Tuning a Nanobody Against a Bacterial Ribonuclease P Protein, Mutant by Mutant

The target is the ribonuclease P protein component from Planctomycetia, a small basic protein that partners with a catalytic RNA to trim the 5′ ends of precursor tRNAs. The chain shown may be one domain of it. Every structure and every binding outcome below is a prediction computed from modeled complexes, not a measurement.

Target sequence: MSSRGDHQFGKEKRLLRTAQFDQVFAGKCSSADGILVVYIAPNDQLGPRIGLVVSKKVGNAVRRNRWKRRLREAFRIQQARLPENCDLIVIPRAAIEPPLERLCRSLVETARRARKKLGQRGAKQ

The binder is a nanobody, a single antibody domain that reaches its target mainly through three loops, CDR1 to CDR3. Residues are numbered sequentially along each chain.

Starting binder sequence: QVQLVESGGGLVQAGGSLRLSCAASGFTTSSGTMYWYRQAPGKEREWVAAIYGRDGDTEYADSVKGRFTISRDNAKNTVYLQMNSLKPEDTAVYYCYVYDRREYWGQGTQVTVSA

The modeled site is rich in positive charge. Target helices present A80, R81, R112, R115, K116, G119 and Q120, while P42, L46, E84 and N85 lie along another side. In the starting binder, CDR2 brings acids to the basic residues: D55 pairs with R81 and R112, D57 with R112, and E59 with K116. Y52 rests on R112 and R54 on A80. In CDR3, Y97 hydrogen-bonds to R115, Y99 lies against P42 and N85, and R101 covers L46. From CDR1, T33 hydrogen-bonds to E84. The framework adds Y37, W47 and W105 around K116, G119 and Q120.

Each mutant is built on the best design so far. It takes over that role if it is predicted to bind better; otherwise its swaps are dropped.

Trial 1. The mutant is Y52M/D100N. In CDR2, the binder's Y52 lies against the target's R112; in CDR3, D100 only grazes N85. With Y52M/D100N, the binder appears, in the prediction, to bind the target much less tightly, so the best design so far stays as it is. The model gives no placement reliable enough to read new contacts from. Methionine lacks tyrosine's aromatic ring, which may matter beside an arginine, but the two swaps are not separated.

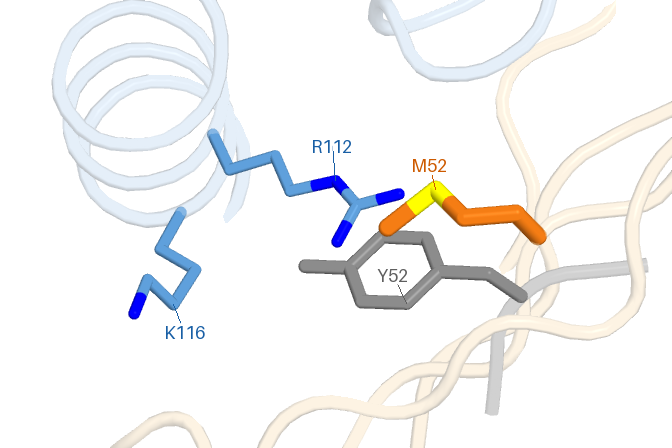
Close-up of Y52M, with the old side chain in gray, the new one in orange, and the target's R112 and K116 in blue. These views use one predicted model apiece and draw its polar contacts as dashes; some don't hold up in repeat predictions, and the text doesn't count them.

Trial 2. The mutant is R101K, a single swap in CDR3. The binder's R101 covers the target's L46. When R101K is modeled, the complex with the target is essentially unaffected, and the swap is not carried forward. K101 leaves L46 and lightly touches N43, D44 and N85 instead. Lysine keeps the positive charge, which probably explains why so little changes.

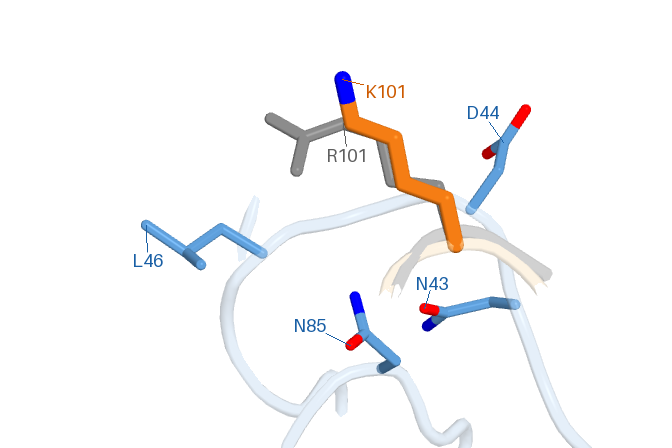
Close-up of R101K, with the target's N43, D44, L46 and N85.

Trial 3. The mutant is R101I, at the same CDR3 position. Once more the residue being replaced is the arginine that covers the target's L46. If R101I is engineered into this binder, the target is predicted to find it a looser partner, and the best design so far is kept. I101 brushes the same three residues that K101 did: N43, D44 and N85. With the contacts so alike, the likely difference is charge, since isoleucine has none to offer near the acidic D44.

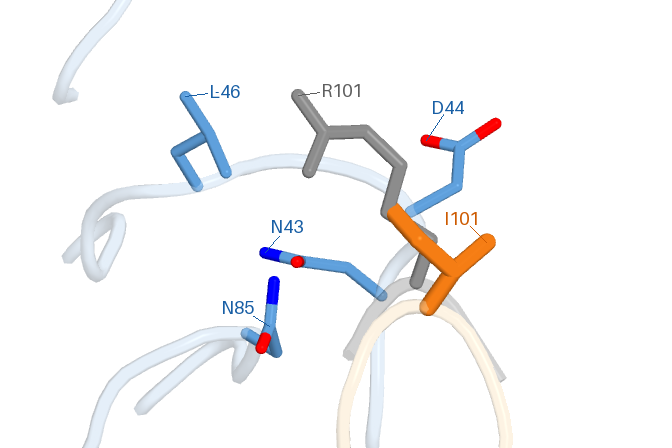
Close-up of R101I, with the target's N43, D44, L46 and N85.

Trial 4. The mutant is Y52P/E103Y. Y52 is the CDR2 tyrosine resting on the target's R112, and E103, in CDR3, makes only slight contact with G122. With Y52P/E103Y, the binder appears to bind the target far less tightly in the prediction, and neither swap is kept. No dependable pose emerges, so the new contacts are unknown. Proline is rigid and has no aromatic ring, a plausible handicap at position 52, though E103Y could share the blame.

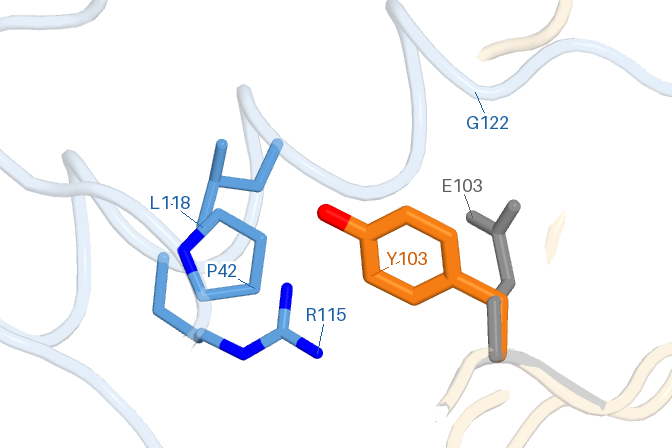
Close-up of E103Y laid onto the earlier design's pose, with the target's P42, R115, L118 and G122.

Trial 5. The mutant is G32L/E103N. G32, in CDR1, has no steady contact with the target, and E103, in CDR3, just touches G122. When G32L/E103N is modeled, the complex with the target is stabilized, and the mutant becomes the best design so far. L32 now grazes E84 and N85, N103 still just touches G122, and the backbone of T33 gains a hydrogen bond to E84. Against that, W47 loses its contacts with Q120, and R101 leaves L46. The leucine supplies a side chain where glycine has none, which may help, but the contacts do not settle which swap matters.

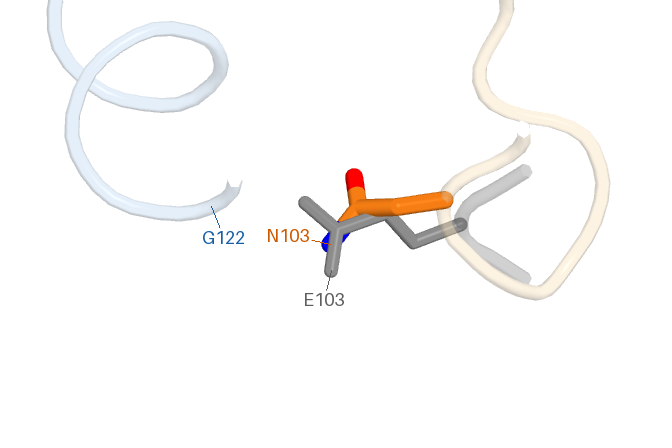
Close-up of E103N, with the target's G122.

Trial 6. The mutant is Y52A/R54G. Both positions are in CDR2, where Y52 rests on the target's R112 and R54 lies against A80. If Y52A/R54G is engineered into this binder, the target is predicted to find it a much looser partner, and the best design so far stands. The modeled pose is too uncertain to describe. Both swaps cut away most of a large side chain, so lost contact surface is a reasonable suspect.

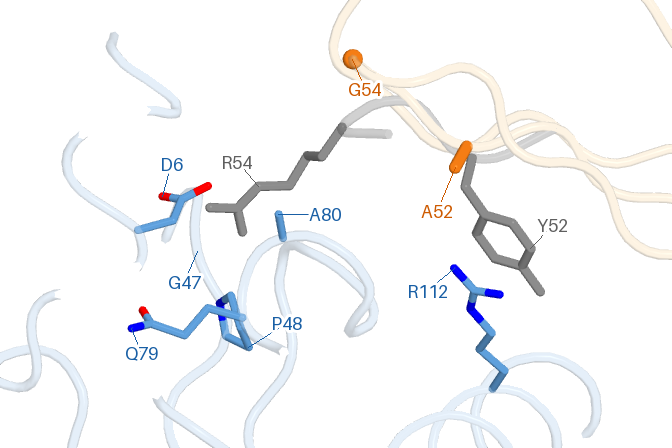
Close-up of R54G and Y52A laid onto the earlier design's pose, with the target's D6, G47, P48, Q79, A80 and R112.

Trial 7. The mutant is D55V, a single swap in CDR2. The binder's D55 lies against the target's R81 and forms salt bridges with R81 and R112. With D55V, the binder appears to bind the target more tightly in the prediction, and V55 joins the best design so far. The valine nestles against A80 and R81, while R54 loses its contact with A80. Giving up two salt bridges looks costly, but shielding a charged aspartate from water also has a price, and the nonpolar valine probably avoids it.

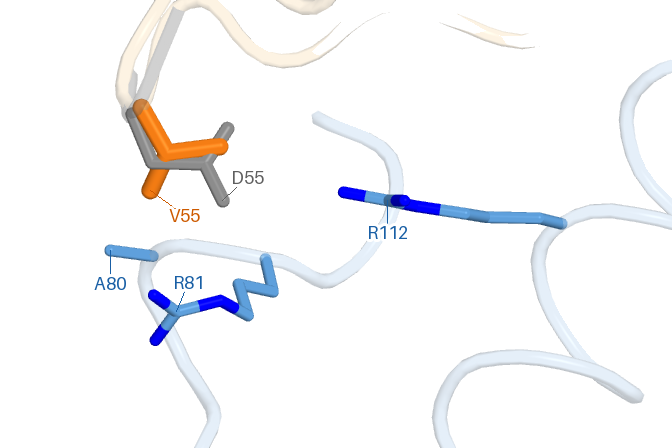
Close-up of D55V, with the target's A80, R81 and R112.

Trial 8. The mutant is L32V, in CDR1. The binder's L32 makes slight contact with the target's E84 and N85. When L32V is modeled, the complex with the target is left about as stable as before, so L32 is retained. V32 touches only E84, and E44 in the framework gains a hydrogen bond to Q120. Valine is slightly smaller but just as nonpolar, which fits the small effect.

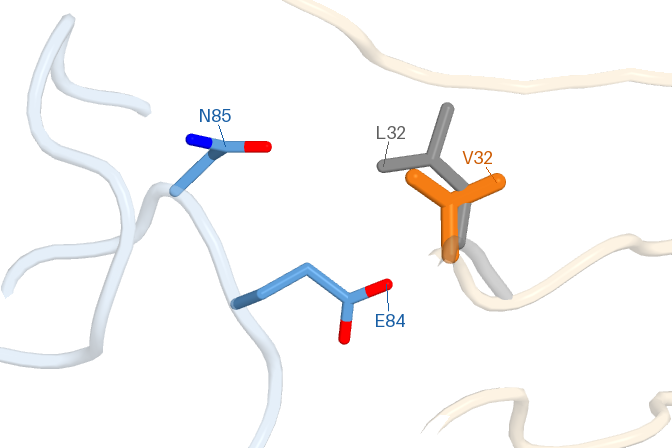
Close-up of L32V, with the target's E84 and N85.

Trial 9. The mutant is Y52W/Y97I. Y52 rests on the target's R112; Y97, in CDR3, hydrogen-bonds to R115 and lies against both R115 and G119. If Y52W/Y97I is engineered into this binder, the target is predicted to find it a far looser partner, and both tyrosines stay. W52 spreads over P83, R112 and R115, and Y35 moves onto R115, but I97 has no steady contact. R45 also loses its backbone hydrogen bond to Q120, and W105 its contact with A123. Isoleucine cannot replace the tyrosine's hydrogen bond, a likely part of the loss.

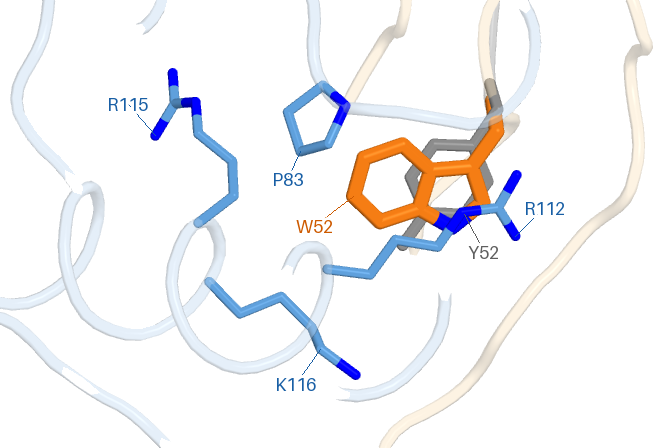
Close-up of Y52W, with the target's P83, R112, R115 and K116.

Trial 10. The mutant is D57H/Y99E. D57, in CDR2, forms a salt bridge with the target's R112, and Y99, in CDR3, lies against P42 and N85. With D57H/Y99E, the binder appears to bind the target much less tightly in the prediction, and the swaps are set aside. The model cannot place the mutant with confidence. Histidine lacks aspartate's negative charge, so the pairing with R112 would be lost, but Y99E may be just as harmful.

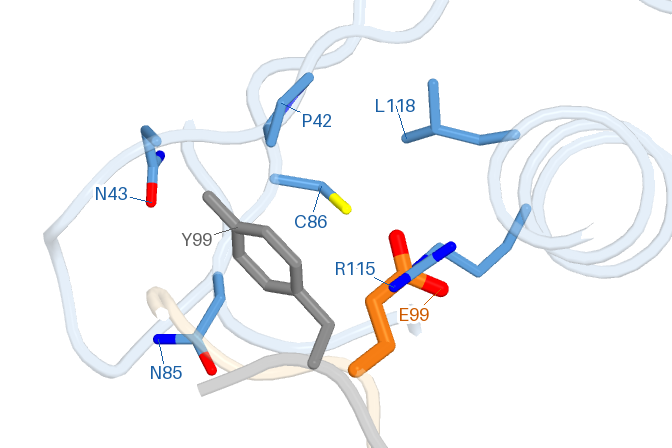
Close-up of Y99E laid onto the earlier design's pose, with the target's P42, N43, N85, C86, R115 and L118.

Trial 11. The mutant is S31R/M34R. Both positions are in CDR1, where S31 slightly touches the target's E84 and M34 has no steady contact. When S31R/M34R is modeled, the complex with the target is stabilized, and both arginines enter the best design so far. R31 still only touches E84, and R34 reaches nothing steadily. Elsewhere, E44 hydrogen-bonds to Q120, R54 returns to A80, and W105 settles on G119. A positive charge near the acidic E84 may help, but the direct contacts do not explain the gain or divide it between the swaps.

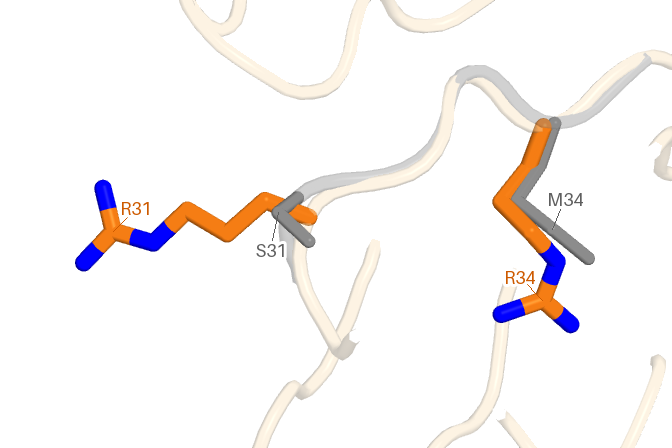
Close-up of S31R and M34R, with no target residue close enough to be drawn.

Trial 12. The mutant is Y52W/V55E. In CDR2, Y52 rests on the target's R112, and V55 lies against A80 and R81. If Y52W/V55E is engineered into this binder, the target is predicted to find it a much looser partner, and the best design so far is unchanged. There is no trustworthy pose to interpret. Glutamate puts a charge back where the nonpolar valine sits, a possible cost, though the larger tryptophan may also contribute.

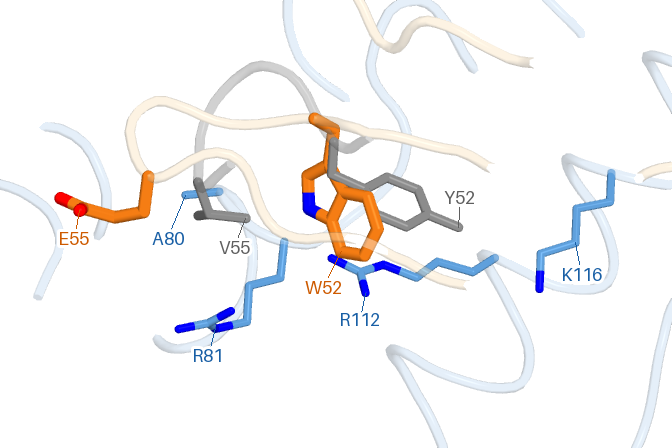
Close-up of Y52W and V55E laid onto the earlier design's pose, with the target's A80, R81, R112 and K116.

Trial 13. The mutant is R54K/Y99K. R54 lies against the target's A80, and Y99 against P42 and N85. With R54K/Y99K, the binder appears to bind the target far less tightly in the prediction, so neither lysine is adopted. K54 keeps its contact with A80. K99 stays on P42 and N85 and even adds a hydrogen bond to the backbone of N43, while Y97 loses G119. An extra hydrogen bond evidently does not rescue this mutant; the missing aromatic ring at position 99 is one plausible reason.

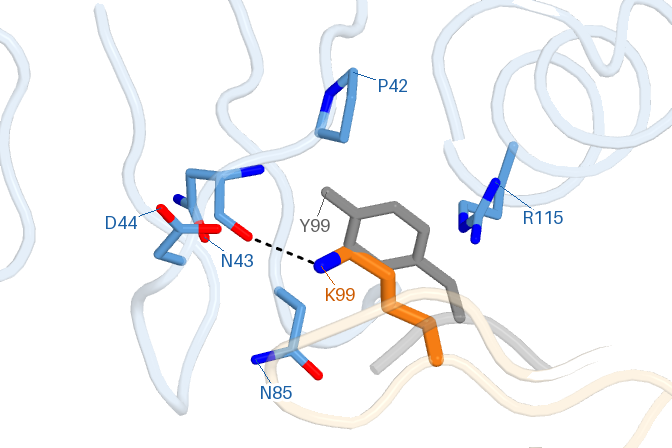
Close-up of Y99K, with the target's P42, N43, D44, N85 and R115.

Trial 14. The mutant is V55D/N103A. V55 lies against the target's A80 and R81, and N103 barely reaches G122. When V55D/N103A is modeled, the complex with the target is strongly destabilized, and the best design so far keeps both residues. D55 regains its salt bridges with R81 and R112, and Y99 also touches R115, but A103 has no steady contact and E44 loses Q120. Restoring the aspartate's charge may again cost more than its pairings return, though N103A is part of the same result.

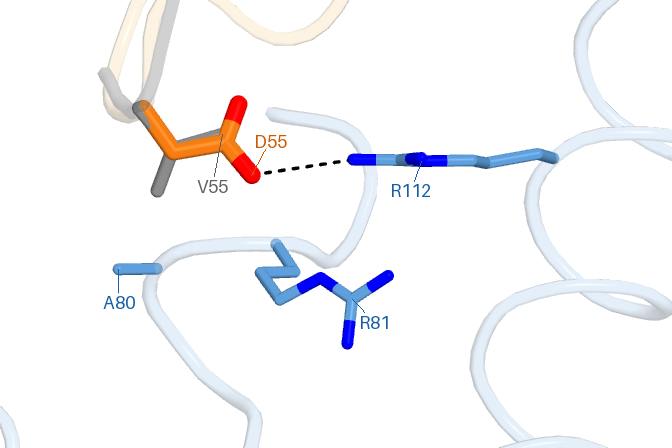
Close-up of V55D, with the target's A80, R81 and R112.

Trial 15. The mutant is Y52F/V55D. Y52 rests on the target's R112, and V55 on A80 and R81. If Y52F/V55D is engineered into this binder, the target is predicted to find it a looser partner, and the swaps are not carried forward. F52 still lies against R112, D55 pairs with R81 and R112, and E59 gains a salt bridge with R112. More charge pairing thus comes with weaker predicted binding. Phenylalanine keeps the ring but lacks tyrosine's hydroxyl, so either swap could be responsible.

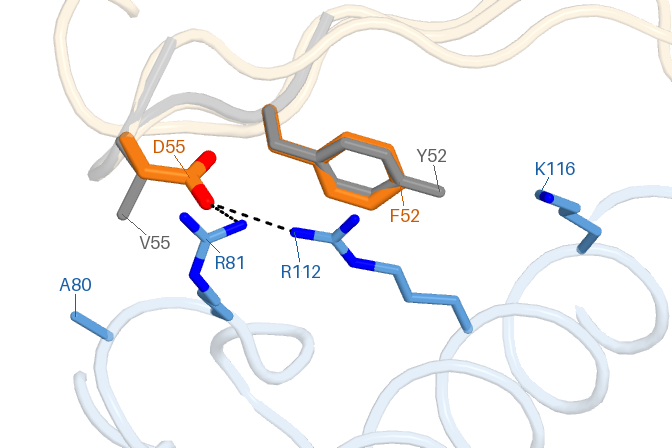
Close-up of V55D and Y52F, with the target's A80, R81, R112 and K116.

Trial 16. The mutant is Y97W/Y99H. Y97 hydrogen-bonds to the target's R115 and lies against R115 and G119, while Y99 covers P42 and N85. With Y97W/Y99H, the binder appears to bind the target less tightly in the prediction, and the tyrosines remain. W97 keeps its neighbors but loses the hydrogen bond. H99 gives up P42 for R115 while holding N85, and W105 leaves G119. Aromatic character alone seems insufficient here, perhaps because tyrosine's hydroxyl is gone from both positions.

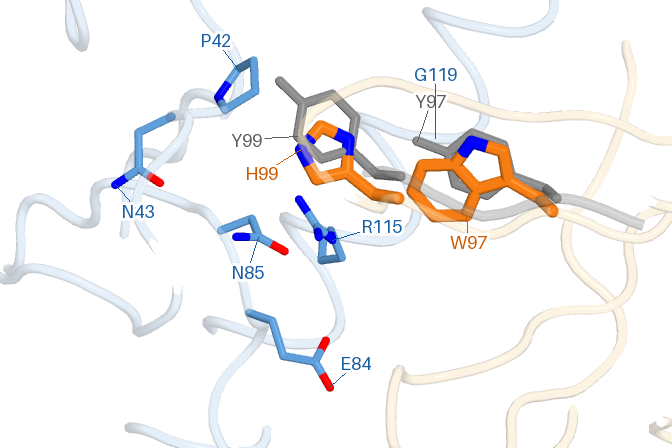
Close-up of Y99H and Y97W, with the target's P42, N43, E84, N85, R115 and G119.

Trial 17. The mutant is T29Y/E59M. T29, in CDR1, has no steady contact with the target, and E59, in CDR2, forms a salt bridge with K116. When T29Y/E59M is modeled, the complex with the target is strongly destabilized, and the best design so far holds. Y29 finds L46 and M59 lies against R112, but E44 and R45 both lose their hydrogen bonds to Q120. Uncharged methionine cannot pair with K116, a likely contributor.

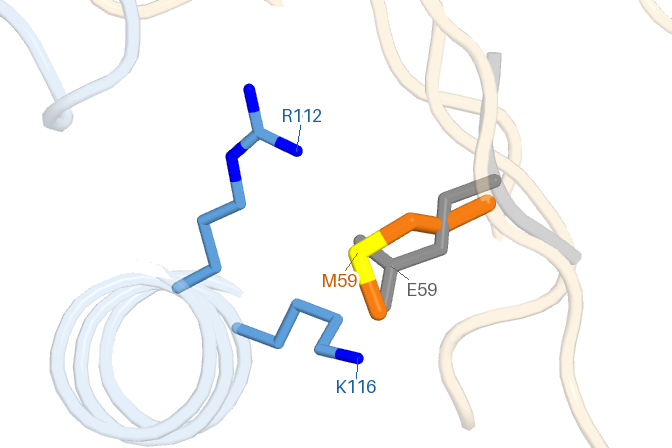
Close-up of E59M, with the target's R112 and K116.

Trial 18. The mutant is L32I/Y52A. L32 now lies against the target's E84, and Y52 rests on R112. If L32I/Y52A is engineered into this binder, the target is predicted to find it a far looser partner, and neither swap is kept. The whole pose shifts: I32 and A52 have no steady contact, E44 loses Q120, and W105 loses G119. Alanine is too small to replace tyrosine's broad contact, which may be why the binder moves, but L32I is not ruled out.

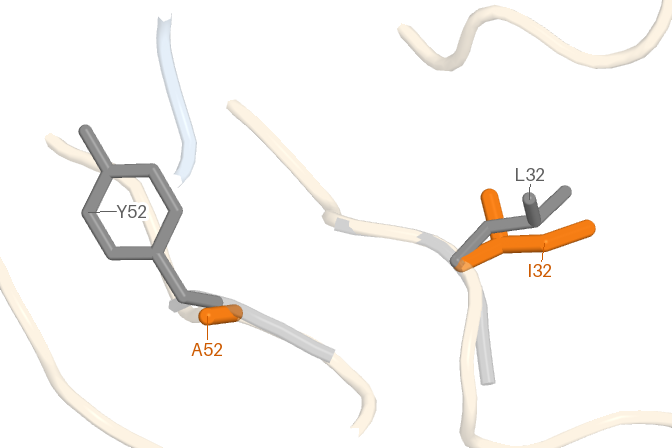
Close-up of L32I and Y52A, with the old binder laid onto the new pose and no target residue close enough to be drawn.

Trial 19. The mutant is Y35L, a single swap in CDR1. The binder's Y35 makes only slight contact with the target's R115. With Y35L, the binder appears to bind the target much less tightly in the prediction, so Y35 stays. L35 brushes K116 instead, and E44 loses its hydrogen bond to Q120. Such small contact changes do not account for so large a drop; leucine lacks tyrosine's ring and hydroxyl, which may support neighboring binder residues.

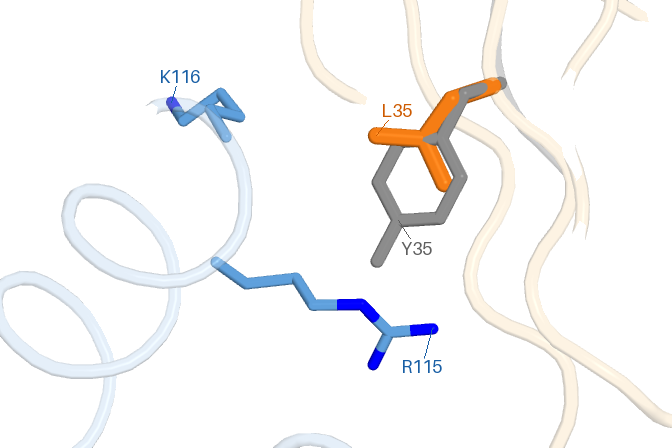
Close-up of Y35L, with the target's R115 and K116.

The best design overall is the mutant from trial 11. It carries G32L, E103N, D55V, S31R and M34R, and it is predicted to bind far better than the starting binder.

Final binder sequence: QVQLVESGGGLVQAGGSLRLSCAASGFTTSRLTRYWYRQAPGKEREWVAAIYGRVGDTEYADSVKGRFTISRDNAKNTVYLQMNSLKPEDTAVYYCYVYDRRNYWGQGTQVTVSA

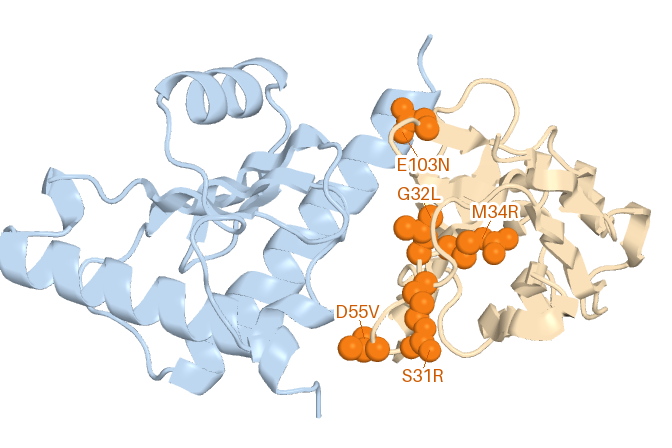
The whole final complex, with the target in pale blue, the binder in pale orange, and the side chains that differ from the start as orange spheres.

What this target wants, as far as the predictions show, is a binder with tyrosines and acids in the right places. At position 52, facing R112, they favor tyrosine: methionine, proline, alanine, tryptophan and phenylalanine all appear in weaker mutants, though always beside another swap. Y97 on R115 and G119, and Y99 on P42 and N85, follow the same pattern with the same doubt. Y35 has the clearest case, because its replacement by leucine was tried alone.

Acids help selectively. D57, which pairs with R81 and R112 in the final model, and E59, which pairs with K116, are best kept, although their replacements were tested only in pairs. Position 55 instead favors nonpolar valine against A80 and R81. That swap helps on its own, and both mutants that restore aspartate are weaker. The lesson is to avoid adding a charge merely because an arginine is near.

Toward E84, the predictions favor a nonpolar residue at position 32, where leucine and valine do about equally well, and they accept arginines at 31 and 34. At 101, a positive charge serves better than isoleucine. Around K116, G119, Q120, A123 and K124, the framework residues Y37, E44, R45, W47 and W105 carry much of the final interface. None of them was varied, so their contacts argue for keeping them, but their importance remains untested.